# Shaping a minibinder against a Vibrio cytochrome c domain

A loop tryptophan was the most distinctive residue of this site on a cytochrome c domain-containing protein from Vibrio. Every structure and outcome described here was computed, and none rests on a binding measurement.

Target: MNKITPILILATSLAYASISHATPLDSAKQNYQSLCSSCHGKLGHGDGIAANGLKETPSNIYQELNSWFETEAELIDVVLNGNEEMPAWGSVLDQQQVKEIFAYIEHINQDK

Starting minibinder, 90 residues: MLLKTVIFRNKSLIVVIQLFKDGDGYVVVHRQKEPDEEDPFFINEEEFLSYVEENEDFEISPKKFKSLKDAELVYNFNASIFRRFFEKQQ

The predicted pose of the binder on its target:
């Protein structure tokens, strides 16, 4: 017995502002900011505040996403499996979440 | 419930990384800010962390996890990266 069901009180709560439900873009933003941005920067350019602590400069994700040399699938594999000092994020993110992070990066670089 | 904390601080940057147990899950919270003259010089970690939590000028990046293992992976990675960053800054 762990949970109380406080159903009876909420009859008058229709006036409450709804709690924002996270969209795929909001979830991607949160994941990018918490997992990636310290190294890759606010816009995915590889210029994050922690980059100077690394042996090699973090990649410019936005540039790679827009490169005709690299596929999205190859970039997803790098994120999930890790590379150099970037940990393998596959235990924390699935393929779809990485795709959504990439879409977020594309989004925030528009009209740059 | 706070499980782990690390504070990095110099003239250019404050970074606080914390791991909490929150209900059935875990949260890693990263807070950062460039110091200004209003930031206190404390020797007491508890007082500094209270200031950090109440100061709206800190950039905050929380992430929730279902497992402690994943939360610790993220906490430890960020702690190690910033530890190296601050060691290079002297």
């Amino acid at each position: 017995m762990n949970k109380i069901t406080p159903i009876l009180i909420l009859a008058t709560s229709l006036a409450y502002a709804s709690i924002s439900h996270a969209t795929p873009l909001d979830s991607a933003k949160q994941n990018y900011q918490s997992l990636c941005s310290s190294c890759h920067g606010k816009l995915g350019h590889g210029d994050g505040i922690a980059a100077n602590g690394l042996k090699e400069t973090p990649s410019n994700i936005y540039q790679e996403l827009n490169s005709w040399f690299e596929t999205e699938a190859e970039l997803i594999d790098v994120v999930l499996n890790g590379n150099e000092e970037m940990p393998a994020w596959g235990s924390v993110l699935d393929q779809q979440q990485v795709k959504e992070i990439f879409a977020y990066i594309e989004h925030i670089n528009q009209d740059k | 419930m706070l499980l782990k904390t690390v504070i990095f601080r110099n003239k250019s940057l404050i970074v606080v990384i914390q791991l909490f147990k929150d209900g059935d899950g875990y949260v890693v919270v990263h807070r950062q800010k460039e110091p200004d003259e209003e930031d206190p010089f404390f020797i007491n970690e508890e007082e500094f962390l209270s200031y950090v939590e109440e100061n709206e000028d800190f950039e905050i990046s929380p992430k929730k996890f279902k497992s402690l293992k994943d939360a610790e992976l993220v906490y430890n990675f960020n702690a190690s990266i910033f530890r190296r960053f601050f060691e290079k800054q002297q």

The binder engaged mainly through its fourth strand and second helix. On the strand, E59 formed a salt bridge with target K42, and K63 hydrogen-bonded to target N31. On the helix, F77 lay against target P87 and the tryptophan, W89, while R84 paired with target E85. Each variant was made from, and compared with, the working design, meaning the best one so far.

## 1. D70→P/R84→L

D70→P/R84→L was predicted to destabilize the complex greatly. Proline loosened the contact with target V92, and leucine gave up the salt bridge to target E85. Proline can also strain a helix, so either substitution could have been responsible.

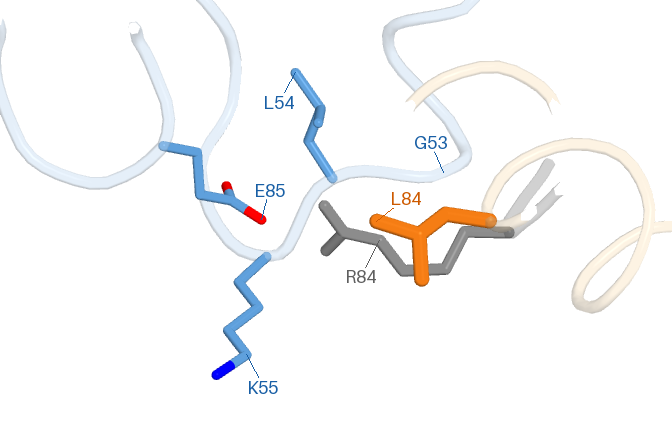
R84→L beside target G53, L54, K55 and E85, with the old side chain gray, the new one orange and target residues blue. Dashes in these pictures mark polar contacts in a single prediction; the discussion ignores those that don't recur across predictions.

## 2. S61→D/F82→W

S61→D/F82→W was far inferior by the score. On the strand, aspartate gained hydrogen bonds to target S34, while tryptophan kept the helix's packing against target S38, I49 and A50. Binder L13 and L73, however, lost target I49 and W89, respectively. This variant alone could not separate the substitutions.

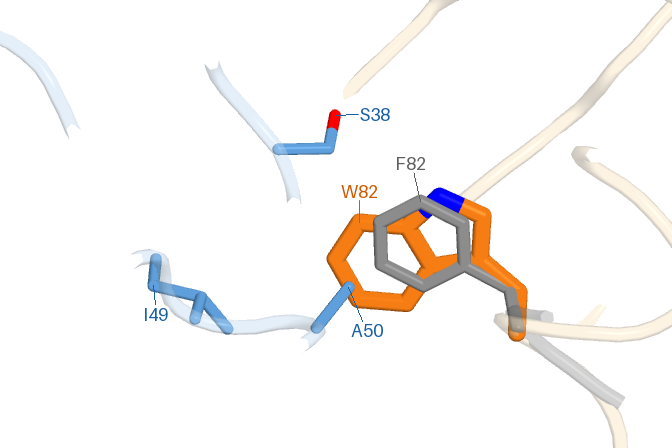
F82→W with target S38, I49 and A50.

## 3. K63→Q

K63→Q was expected to reduce affinity sharply. Glutamine kept the hydrogen bond to target N31 and bonded to S34 too, but lost target L35, and binder L73 left target W89. Lysine's long aliphatic stem or its charge may have mattered more than added hydrogen bonding.

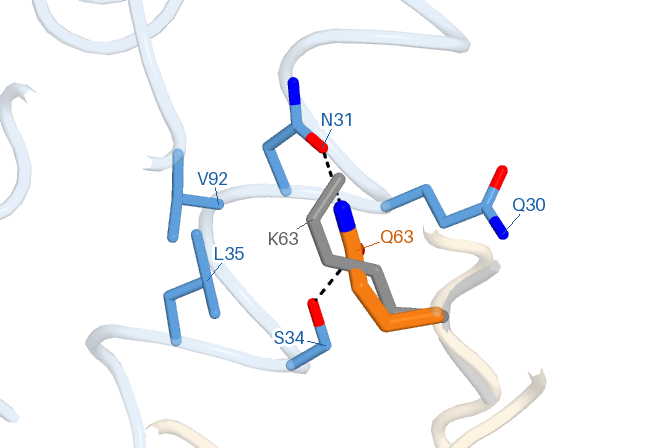
K63→Q with target Q30, N31, S34, L35 and V92.

## 4. F65→P/F77→R

F65→P/F77→R was expected to hurt badly. Binder F65 had rested on target V92, and F77 on target P87 and W89, but the variant could not be placed reliably. Proline in a strand and a charge against nonpolar rings were both plausible causes.

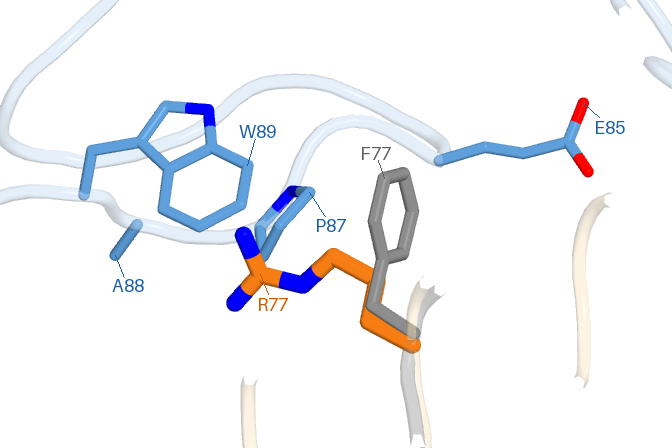
F77→R near target E85, P87, A88 and W89, with the variant laid onto the earlier design's pose.

## 5. K63→S/R84→N

Predicted affinity decreased steeply with K63→S/R84→N. No dependable binding arrangement emerged. These shorter, neutral side chains probably could not replace lysine's reach to target N31 and L35 or arginine's attraction to target E85.

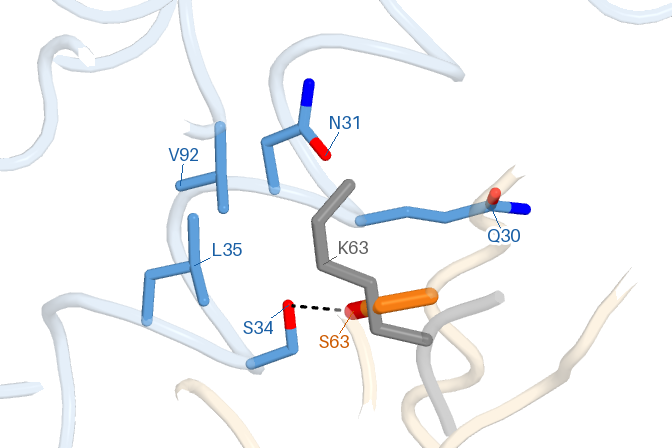
K63→S with target Q30, N31, S34, L35 and V92.

## 6. F82→W

F82→W alone was superior by the score and became the working design. Tryptophan met the same target residues as phenylalanine, S38, I49 and A50, although binder L13 lost I49. The broader ring may have covered this helical patch more fully. By inference, S61→D had been the liability in variant 2, despite its hydrogen bonds.

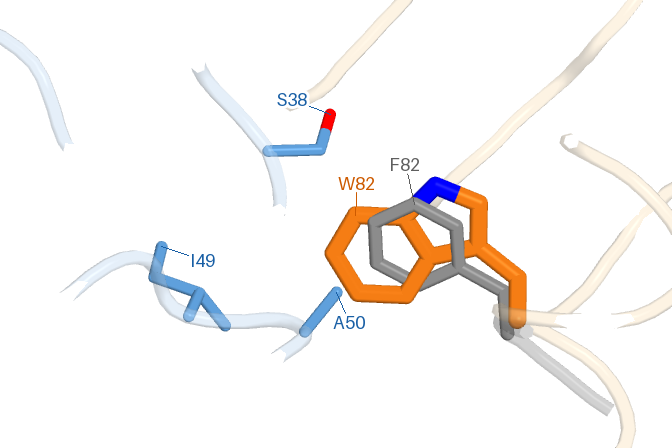
F82→W against target S38, I49 and A50.

## 7. K88→N

K88→N was expected to reduce affinity. Near the helix's end, lysine had leaned on target G53, whereas asparagine only grazed N52 and G53. Its shorter reach may have outweighed the new packing of binder K63 and R84 against target V92 and G53, respectively.

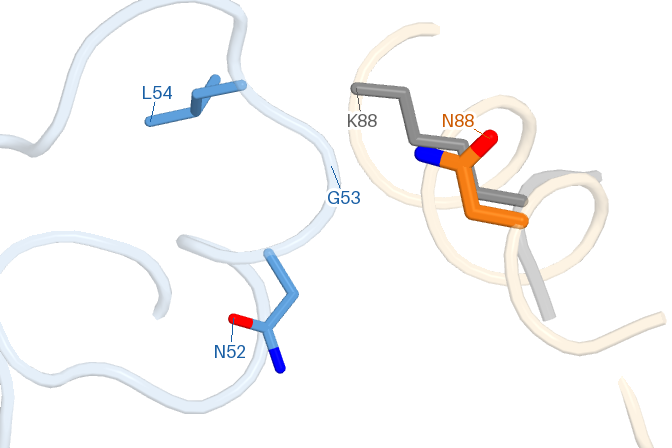
K88→N with target N52, G53 and L54.

## 8. L73→V/V74→W

L73→V/V74→W was predicted to destabilize the complex severely. These helix positions had touched target W89, L35 and V92, but the variant's placement was uncertain. Tryptophan may have been too bulky for valine's space, or the shortened residue 73 may have fallen short of target W89.

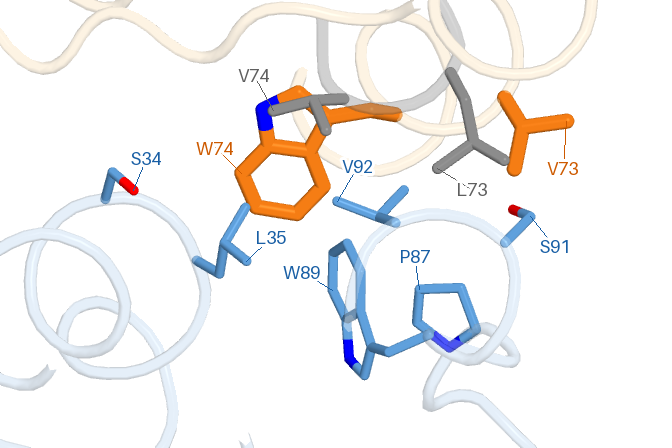
L73→V/V74→W with target S34, L35, P87, W89, S91 and V92.

## 9. R84→P

With R84→P, predicted affinity decreased. Arginine's salt bridge to target E85 and hydrogen bond to the target G53 backbone gave way to a faint touch on G53. Proline lacks both a charge and a backbone NH, so lost pairing and a distorted helix could each have contributed.

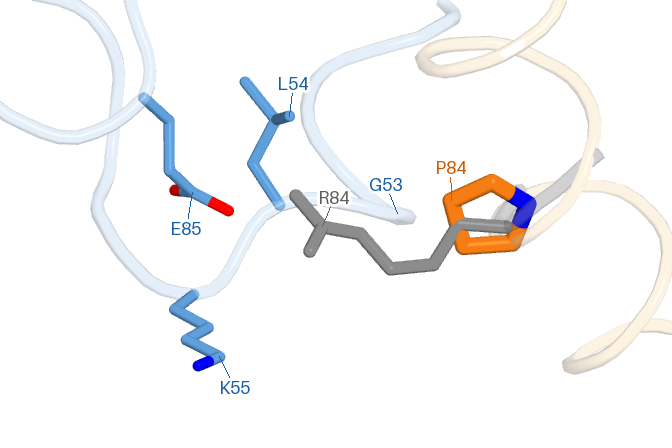
R84→P with target G53, L54, K55 and E85.

## 10. F85→E

F85→E proved far inferior by the score. This helix phenylalanine had covered target I49, A50 and N52. Glutamate retained only A50 of these, while hydrogen-bonding to the target G53 backbone. That bond apparently could not repay the cost of replacing a ring with a charge beside nonpolar residues.

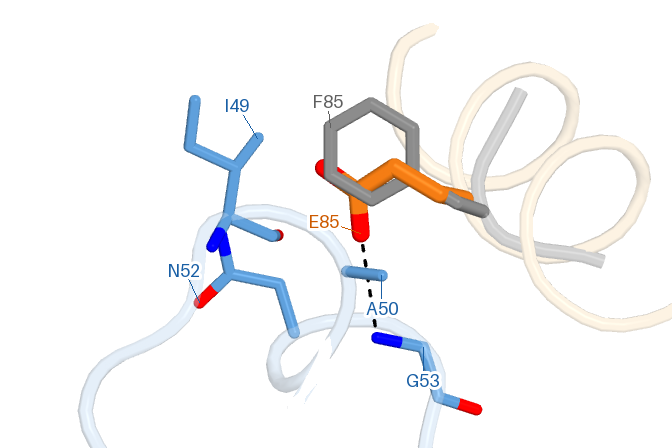
F85→E with target I49, A50, N52 and G53.

## 11. E59→D/F77→Y/R84→E

A large decrease in predicted affinity followed E59→D/F77→Y/R84→E. Tyrosine preserved packing against target P87 and W89, but the salt bridges to target K42 and E85 vanished. Aspartate was probably too short, and glutamate may have repelled its former partner, though neither effect was isolated.

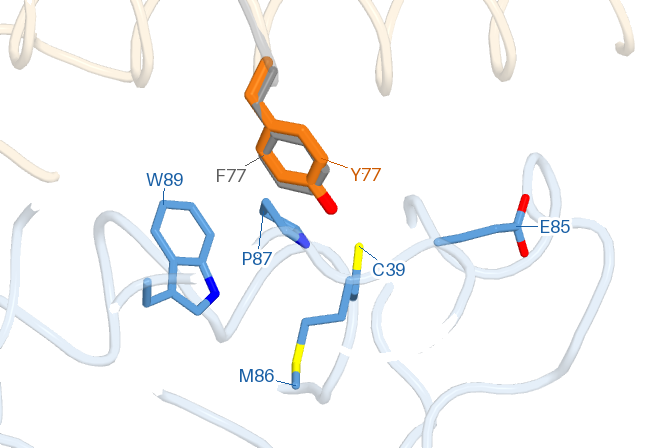
F77→Y with target C39, E85, M86, P87 and W89.

## 12. Q32→K

Q32→K was expected to hurt. On the binder's third strand, this position merely traded a glancing contact with target I49 for one with S38. The contacts did not explain the result.

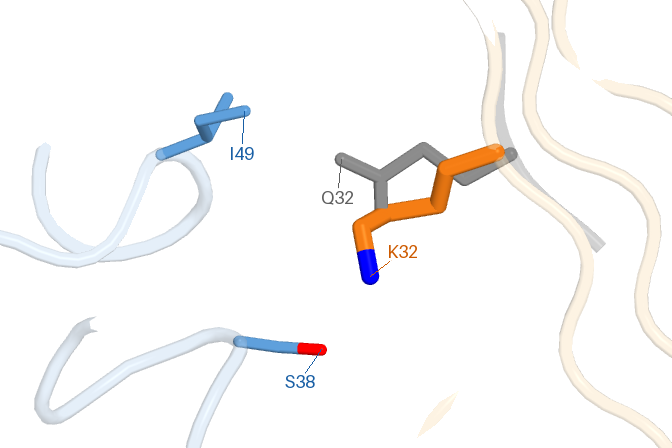
Q32→K with target S38 and I49.

## 13. F77→L

F77→L was expected to reduce affinity greatly. Without the ring that had met target P87 and W89, the binder had no reliable placement. Leucine is also hydrophobic, which suggested that this patch favored a flat aromatic face, a common partner for proline and tryptophan rings.

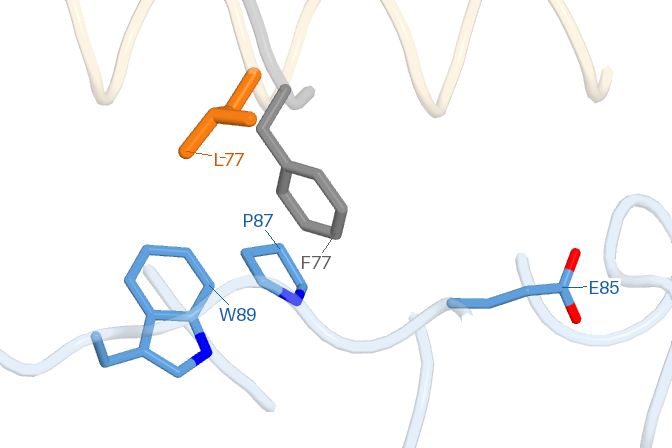
F77→L with target E85, P87 and W89.

## 14. K63→Q

K63→Q, now in the binder carrying W82, was again far inferior by the score. As before, glutamine bonded to target N31 and S34 but released L35, and binder L73 lost target W89. The preference for lysine thus held in both backgrounds.

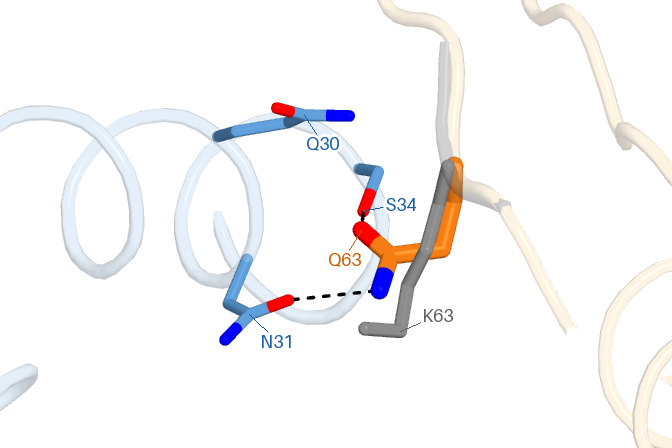
K63→Q near target Q30, N31 and S34, with the old binder laid onto the new pose.

## 15. F77→Y/I81→V/F85→M

F77→Y/I81→V/F85→M was predicted to destabilize the complex. Tyrosine added a hydrogen bond to the target E85 backbone, and valine settled against target A50 and L54. Methionine, however, only skimmed target I49, A50 and N52, and binder S61 and L73 lost their packing. Losing the ring at position 85 was one possible cause.

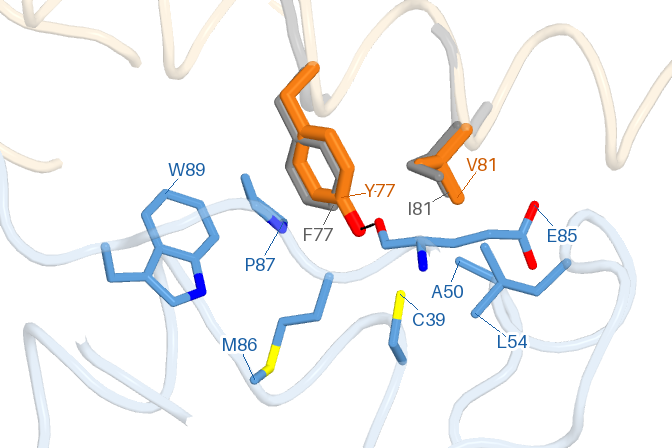
F77→Y/I81→V with target C39, A50, L54, E85, M86, P87 and W89.

## 16. N78→K/F85→Y

N78→K/F85→Y was expected to enhance affinity, and both substitutions entered the working design. Where asparagine had scarcely reached target S34 from the helix, the longer lysine hydrogen-bonded to its backbone. Tyrosine kept a ring against target I49 and N52, though not A50. Either substitution could have supplied the gain.

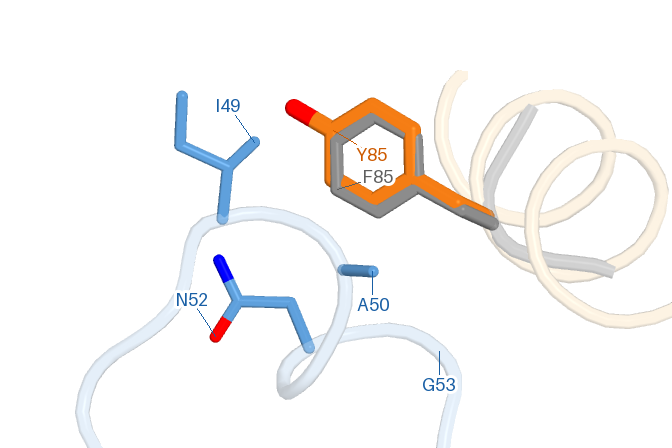
F85→Y with target I49, A50, N52 and G53.

## 17. K63→M

Predicted affinity decreased sharply with K63→M. Methionine preserved packing against target S34 and L35 but lost the hydrogen bond to N31. Glutamine had kept that bond and lost L35, so the site seemed to favor a long stem and a charged, hydrogen-bonding tip together.

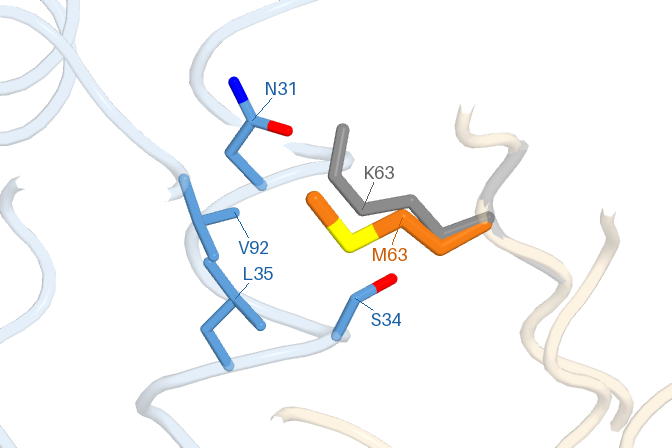
K63→M near target N31, S34, L35 and V92, with the old binder laid onto the new pose.

## 18. P62→A/S67→T/R84→K

P62→A/S67→T/R84→K was predicted to stabilize the complex and was carried forward. Alanine kept the backbone hydrogen bond to target Q30, lysine kept the salt bridge to target E85, and loop position 67 still made no lasting target contact. Binder S61 gained target Q33, while positions 63 and 84 lost packing against target S34 and G53, respectively. These shifts offered no clear explanation, although alanine may have suited the strand better than proline.

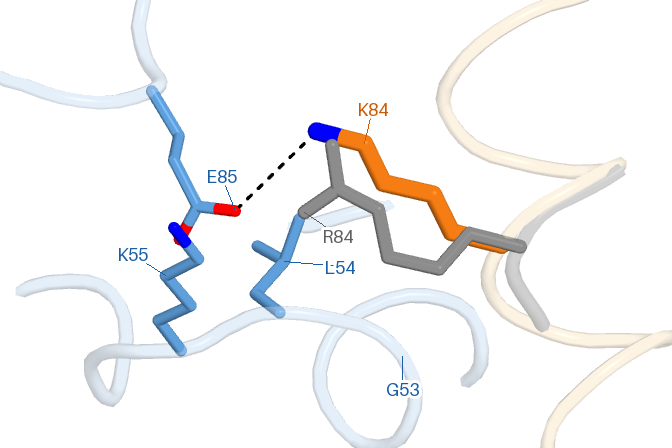
R84→K with target G53, L54, K55 and E85.

## 19. K63→F

K63→F was inferior by the score. The ring spread across target N31, S34, L35, V92 and L93, but the hydrogen bond to N31 disappeared. Binder E59, S61 and A62 also lost target K42, Q33 and Q30, respectively, suggesting that the bulk had displaced the strand.

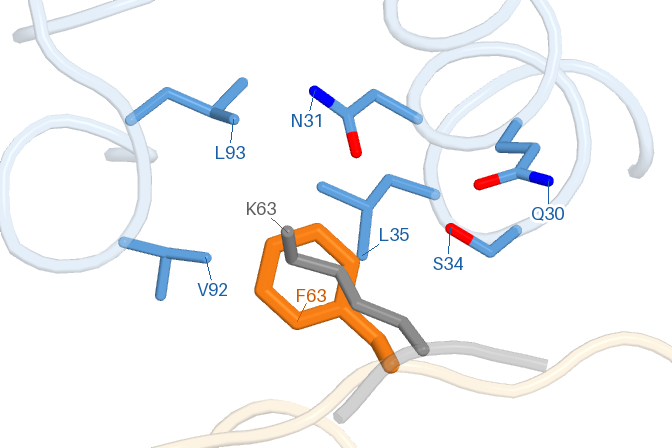
K63→F with target Q30, N31, S34, L35, V92 and L93.

## The final design

Variant 18 was the overall best and was far superior to the start by the score, with a confidently predicted interface. It carried P62→A/S67→T/N78→K/F82→W/R84→K/F85→Y.

Final sequence: MLLKTVIFRNKSLIVVIQLFKDGDGYVVVHRQKEPDEEDPFFINEEEFLSYVEENEDFEISAKKFKTLKDAELVYNFKASIWRKYFEKQQ

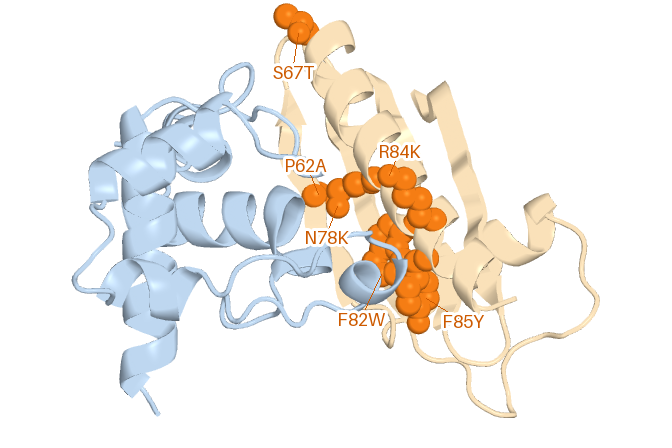
The final complex, with the target pale blue, the binder pale orange and side chains that differ from the start as orange spheres.

## What the predictions favored

Along the binder's helix, the predictions favored aromatic rings: phenylalanine at 77 against target P87 and W89, tryptophan at 82 over target S38, I49 and A50, and phenylalanine or tyrosine at 85 beside target I49 and N52.

Around those rings, they favored long, charged side chains. Lysine at 63, spanning target N31 and L35, outranked every replacement tried. The best design also paired glutamate at 59 with target K42 and a positive residue at 84 with target E85, while lysines at 78 and 88 reached target S34 and G53.

The predictions argued against removing the rings, shortening lysine at 88, or placing aspartate at 61 or proline at 84. Prolines at 65 and 70 and bulk at 74 were suspect too, though tested only in combination. An added hydrogen bond was generally a poor trade when existing packing was lost with it.